Engineer: What surface of the target does the binder cover?

Analyst: The target is a C4-type zinc ribbon domain-containing protein from Gemmatimonadota, possibly just one domain of it. The starting minibinder lies across helices near its N-terminus and a connecting loop, where hydrophobic side chains sit among many acidic ones. The structures here are computed, and every verdict on binding likewise comes from calculation rather than experiment.

Engineer: The target sequence is: MHPQLALLLELQDLRTQYRELETEPRAEEVEEEHFNIDISQAKEDLAEKIADLEEALEPPVRRRYRRVAKSMNRVVAPVINGVCYGCFVSIPTAAARDQDPNEELQSCENCGRFIYILR

The binder starts as: HLKEEIPELINEIAQKFQKKIRAQKTMKKKIDGWILYKKFMIHAETLSMAILLEHIYNLGKSLLKKV

Would K39F in the binder help or hurt the interaction?

Analyst: It is predicted to hurt. K39, in the binder's second helix, only grazes the target's D13 and Q17, and with phenylalanine there is no reliable bound pose. An aromatic ring may suit those polar neighbours less well than a flexible, positive lysine. The starting design remains the current lead.

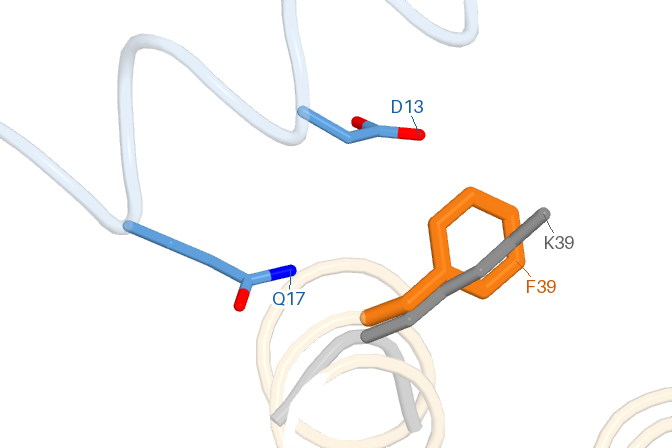
K39F beside the target's D13 and Q17, with the old side chain gray, the new one orange and target residues blue. Only one of the repeated predictions is pictured each time, with dashes for its possible hydrogen bonds; the description keeps to bonds found in a majority of the models.

Engineer: What is the net effect of I31V with I35G?

Analyst: A large predicted loss. Both sit in the second helix. I31 rests against the target's Q41, A42 and D45, while I35 meets its L46 and K49 and hydrogen-bonds through the backbone to its Q17. The variant cannot be placed with confidence. Both substitutions remove hydrophobic bulk, and glycine also tends to weaken helices, but the blame cannot be divided between them.

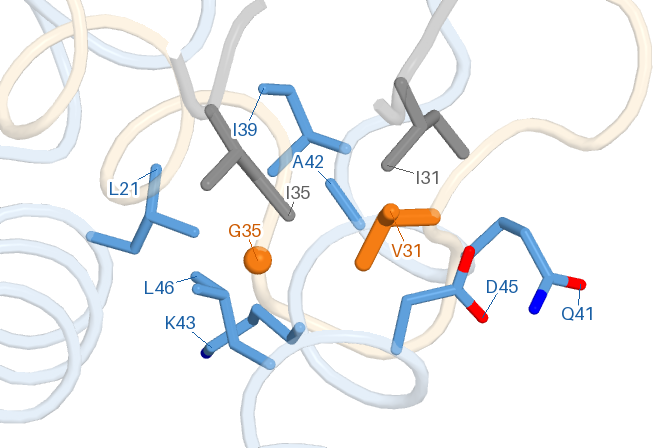
I31V and I35G overlaid on the earlier pose, near the target's Q41, A42, D45 and L46.

Engineer: Summarise the consequence of I21V with K38I.

Analyst: Greatly reduced binding is predicted. I21, in the first helix, leans on the target's F35. K38, in the second, lies along the target's Q17 and forms a salt bridge with its E20. No dependable pose emerges for the variant. Valine offers the ring less surface, and isoleucine cannot pair with an acid, so either could be responsible.

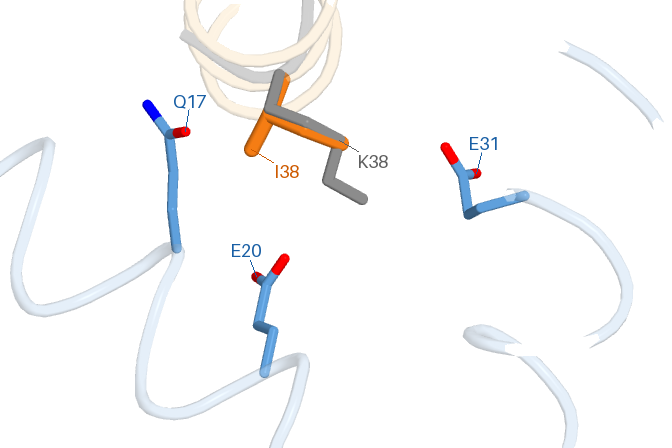
K38I superimposed on the earlier pose, with the target's Q17, E20 and E31.

Engineer: Does W34M favour binding or disfavour it?

Analyst: It disfavours it in the prediction. W34, in the second helix, nestles among the target's L21, F35, I37 and A42 and hydrogen-bonds to its E31. With methionine, the binder's placement becomes uncertain. Methionine is hydrophobic too, but has neither a broad ring nor a hydrogen-bond donor, and this site may need both.

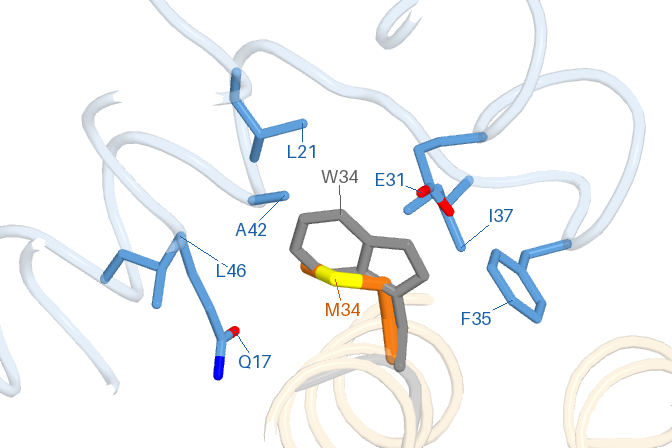
W34M among the target's L21, E31, F35, I37 and A42.

Engineer: Is I35V with K38M a gain or a loss?

Analyst: Seemingly a loss in predicted binding, without a trustworthy pose. Valine shortens the side chain facing the target's L46 and K49. Methionine keeps much of lysine's reach but drops the charge that pairs with the target's E20. Both variants lacking K38 fare badly, which hints that the charge matters, though each carries another substitution.

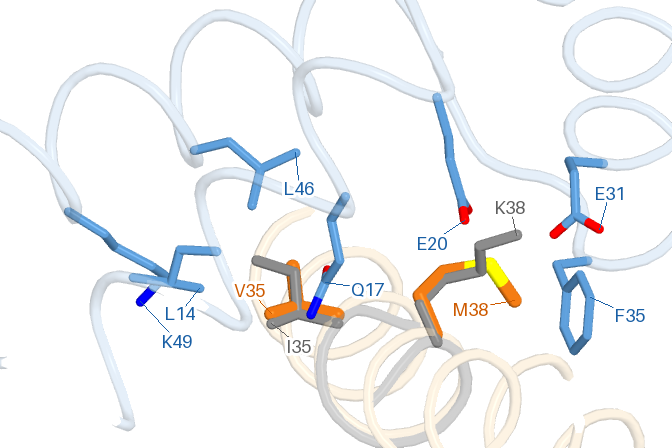
K38M and I35V laid over the earlier pose, near the target's Q17, E20, L46 and K49.

Engineer: Would T46I help or hurt?

Analyst: It is expected to help. T46, late in the second helix, has no lasting contact with the target, whereas isoleucine reaches its P78. The binder's M49 also gains contact with the target's F88, and the binder's A50 with its I80. Replacing a hydroxyl with hydrocarbon plausibly lets this end of the helix settle on a further hydrophobic patch. This variant becomes the current lead.

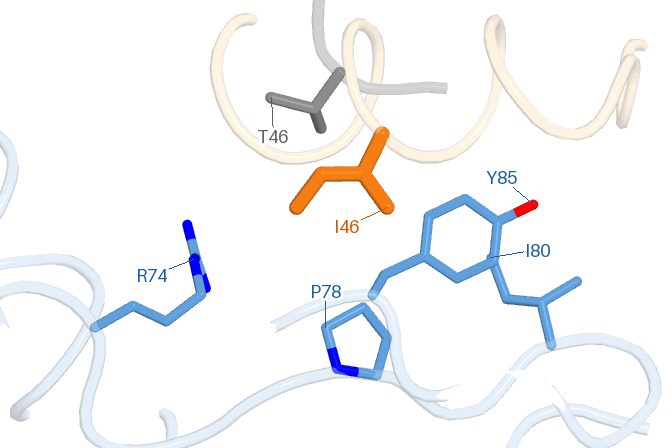
T46I with the target's R74, P78, I80 and Y85.

Engineer: What is the net effect of adding W34Y?

Analyst: A net loss in modelled binding. Tyrosine keeps the hydrogen bond to the target's E31 and touches its E31, F35 and I37, but no longer reaches its L21 or A42. The binder's K30 gains contact with the target's I37, while the binder's D32 loses its salt bridge to the target's K49. The smaller ring may fill the site less completely in this design. The current lead keeps tryptophan.

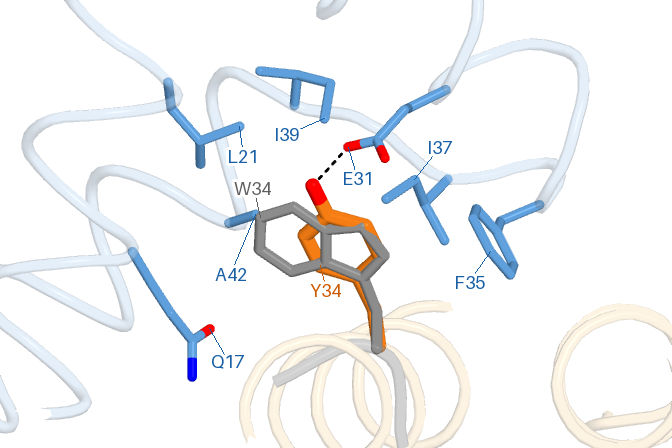
W34Y surrounded by the target's L21, E31, F35, I37 and A42.

Engineer: Summarise the consequence of I21L.

Analyst: Predicted binding is sharply reduced. Leucine still touches the target's F35, and the binder's K39 picks up contact with the target's D13, but neighbours in the first helix suffer. The binder's Q18 and R22 lose hydrogen bonds to the backbone of the target's H34 and E33, respectively, and R22 leaves the target's F35. Leucine is the same size as isoleucine but branches differently, which may shift how this helix sits. The substitution is dropped.

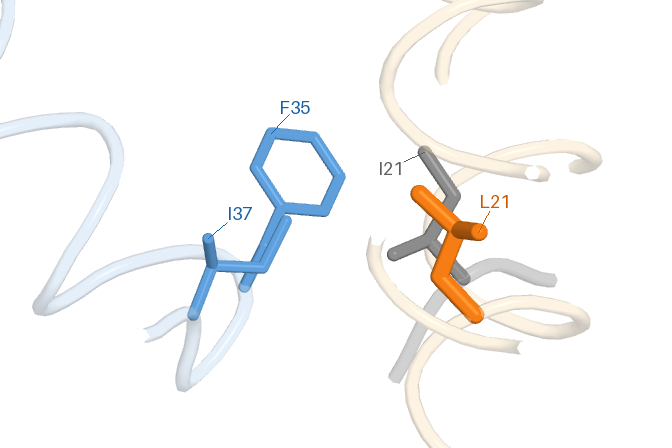
I21L next to the target's F35 and I37.

Engineer: Does K16E favour binding or disfavour it?

Analyst: It favours it, according to the prediction. Neither lysine nor glutamate at this first-helix position holds a contact with the target, and the salt bridge from the binder's D32 to the target's K49 disappears. The contacts do not explain the gain. The current lead now carries T46I and K16E.

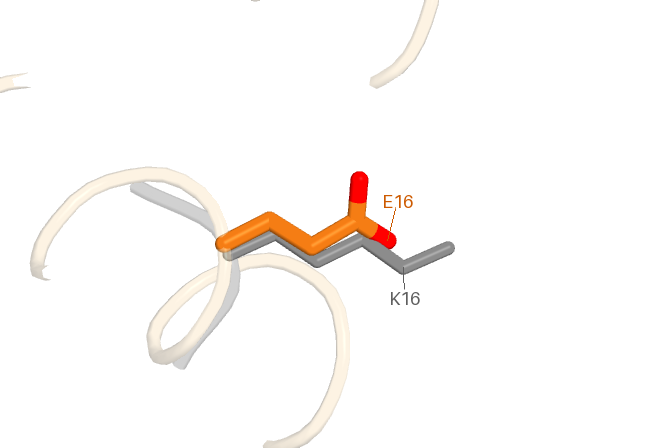
K16E, with no target residue near enough to be drawn.

Engineer: Is K30L a gain or a loss?

Analyst: Seemingly a large loss in computed binding. K30, in the second helix, only brushes the target's F35, N36 and I37, yet leucine leaves the binder without a convincing pose. Lysine's charge or flexibility may suit the edge of this loop, but such light contacts do not account for so large an effect. K30 stays.

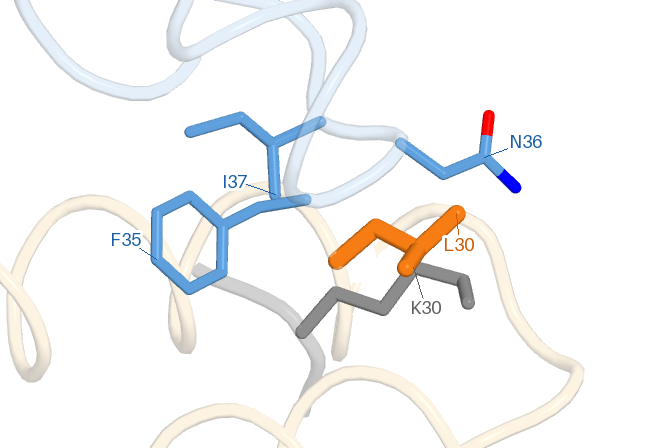
K30L placed on the earlier pose, beside the target's F35, N36 and I37.

Engineer: Would W34Y together with I51G help or hurt?

Analyst: The pair is predicted to help greatly. Tyrosine again hydrogen-bonds to the target's E31 and touches its E31, F35 and I37, giving up tryptophan's contacts with its L21, A42 and L46. Position 51, in the binder's loop after the second helix, has no steady target contact as either residue, but the neighbouring A50 gains the target's Y85.

Glycine may let that loop turn more easily. However, the earlier step with W34Y alone lacked K16E, and I51G never appears alone, so neither substitution can take the credit. Both join the current lead.

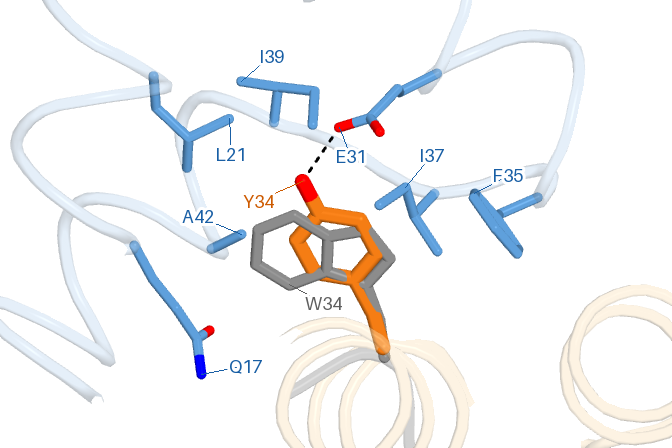
W34Y with the target's L21, E31, F35, I37 and A42.

Engineer: What is the net effect of I46L with A50N?

Analyst: A net loss is predicted. At the end of the second helix, leucine keeps the target's P78 and adds its I80 and Y85. Asparagine retains alanine's contact with that I80 and trades packing against Y85 for a hydrogen bond to it. Meanwhile, the binder's M49 loses the target's Y85. The new side chains may crowd the patch, or a polar amide may be costly to bury, but their effects cannot be separated. Neither is kept.

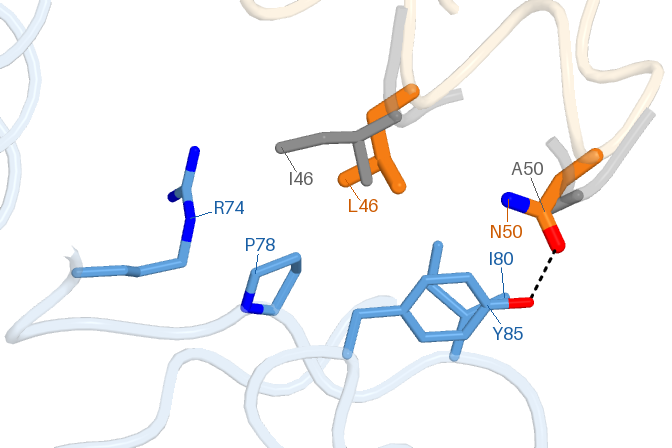
I46L and A50N facing the target's R74, P78, I80 and Y85.

Engineer: Summarise the consequence of R22F.

Analyst: Predicted binding is essentially unaltered. R22, in the first helix, hydrogen-bonds to the backbone of the target's E33 and H34 and lies against its F35 and N36. Phenylalanine keeps only the packing, and the binder's Q18 also loses a hydrogen bond to the target's H34. The ring may compensate by covering that surface well. The current lead keeps arginine.

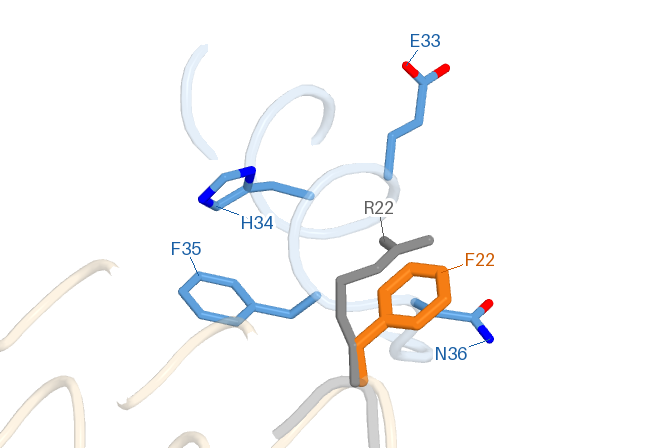
R22F alongside the target's E33, H34, F35 and N36.

Engineer: Does Q18R favour binding or disfavour it?

Analyst: Neither, it seems from the prediction. Like glutamine, arginine at this first-helix position hydrogen-bonds to the target's H34, including its backbone, and rests on its H34 and F35. Both side chains are flexible donors, and the added charge finds no salt bridge. The current lead stands.

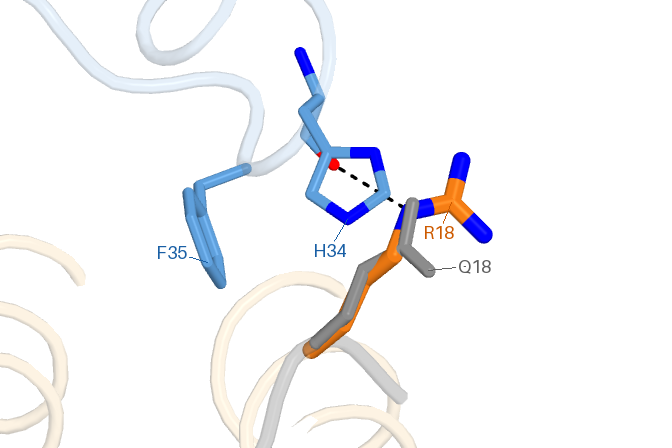
Q18R against the target's H34 and F35.

Engineer: Is Q18N a gain or a loss?

Analyst: Seemingly a wash for predicted binding. The shorter amide preserves glutamine's hydrogen bonds and packing with the target's H34 and F35, although the binder's R22 slips off the target's N36. Hydrogen-bonding ability appears to matter more here than length. Glutamine stays.

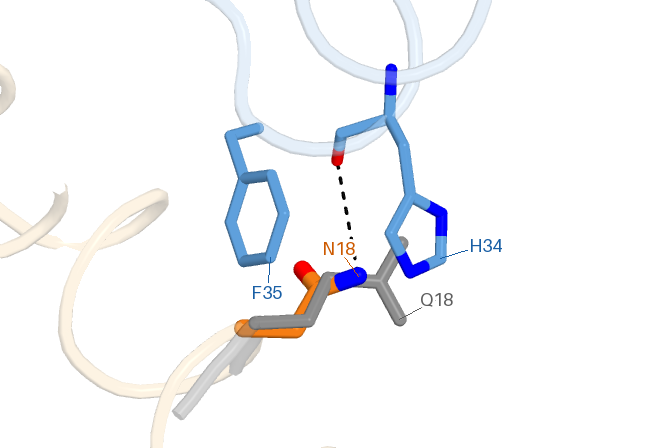
Q18N near the target's H34 and F35.

Engineer: Would I46V help or hurt?

Analyst: Neither, really, in the modelled complex. Where isoleucine presses on the target's P78, valine merely skims its R74, P78, I80 and Y85, and the binder's R22 loses contact with the target's N36. Valine is about the size of the original threonine, so nonpolar character may count for more than reach, although those two are compared in different backgrounds. Isoleucine is retained.

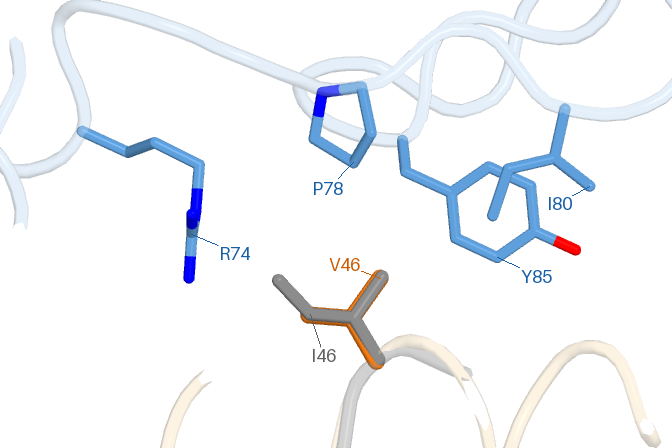
I46V with the target's R74, P78, I80 and Y85.

Engineer: Which design comes out best overall?

Analyst: The one carrying K16E, W34Y, T46I and I51G. Its predicted binding is far better than the starting design's, with a confidently modelled interface.

Its sequence is: HLKEEIPELINEIAQEFQKKIRAQKTMKKKIDGYILYKKFMIHAEILSMAGLLEHIYNLGKSLLKKV

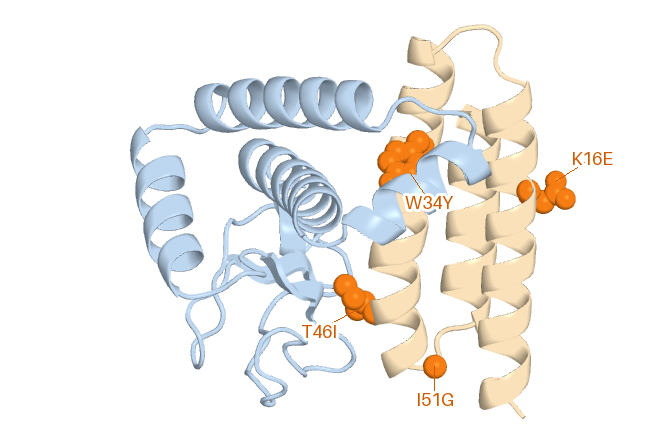
The whole final complex, with the target pale blue, the binder pale orange and side chains that differ from the start as orange spheres.

Engineer: What does this target want from a binder?

Analyst: The predictions favour hydrophobic packing around the target's F35, I37, A42 and L46, supplied by the binder's I21, I31, I35 and position 34. Position 21 prefers isoleucine to leucine. Position 34 suits an aromatic donor for the target's E31, with tyrosine succeeding only in the company of K16E and I51G. The binder's K38 complements the target's E20 and E31.

They also favour covering the target's P78, I80 and Y85 with a nonpolar residue at binder position 46, isoleucine or valine, together with M49 and A50. Binder position 18 accepts glutamine, asparagine or arginine, and position 22 accepts arginine or phenylalanine.

The predictions argue against hydrophobic replacements for the binder's K30 and K39, even though they start with only light contacts. Paired substitutions also suggest avoiding smaller residues at 31 and 35, an uncharged residue at 38, and leucine at 46 combined with asparagine at 50.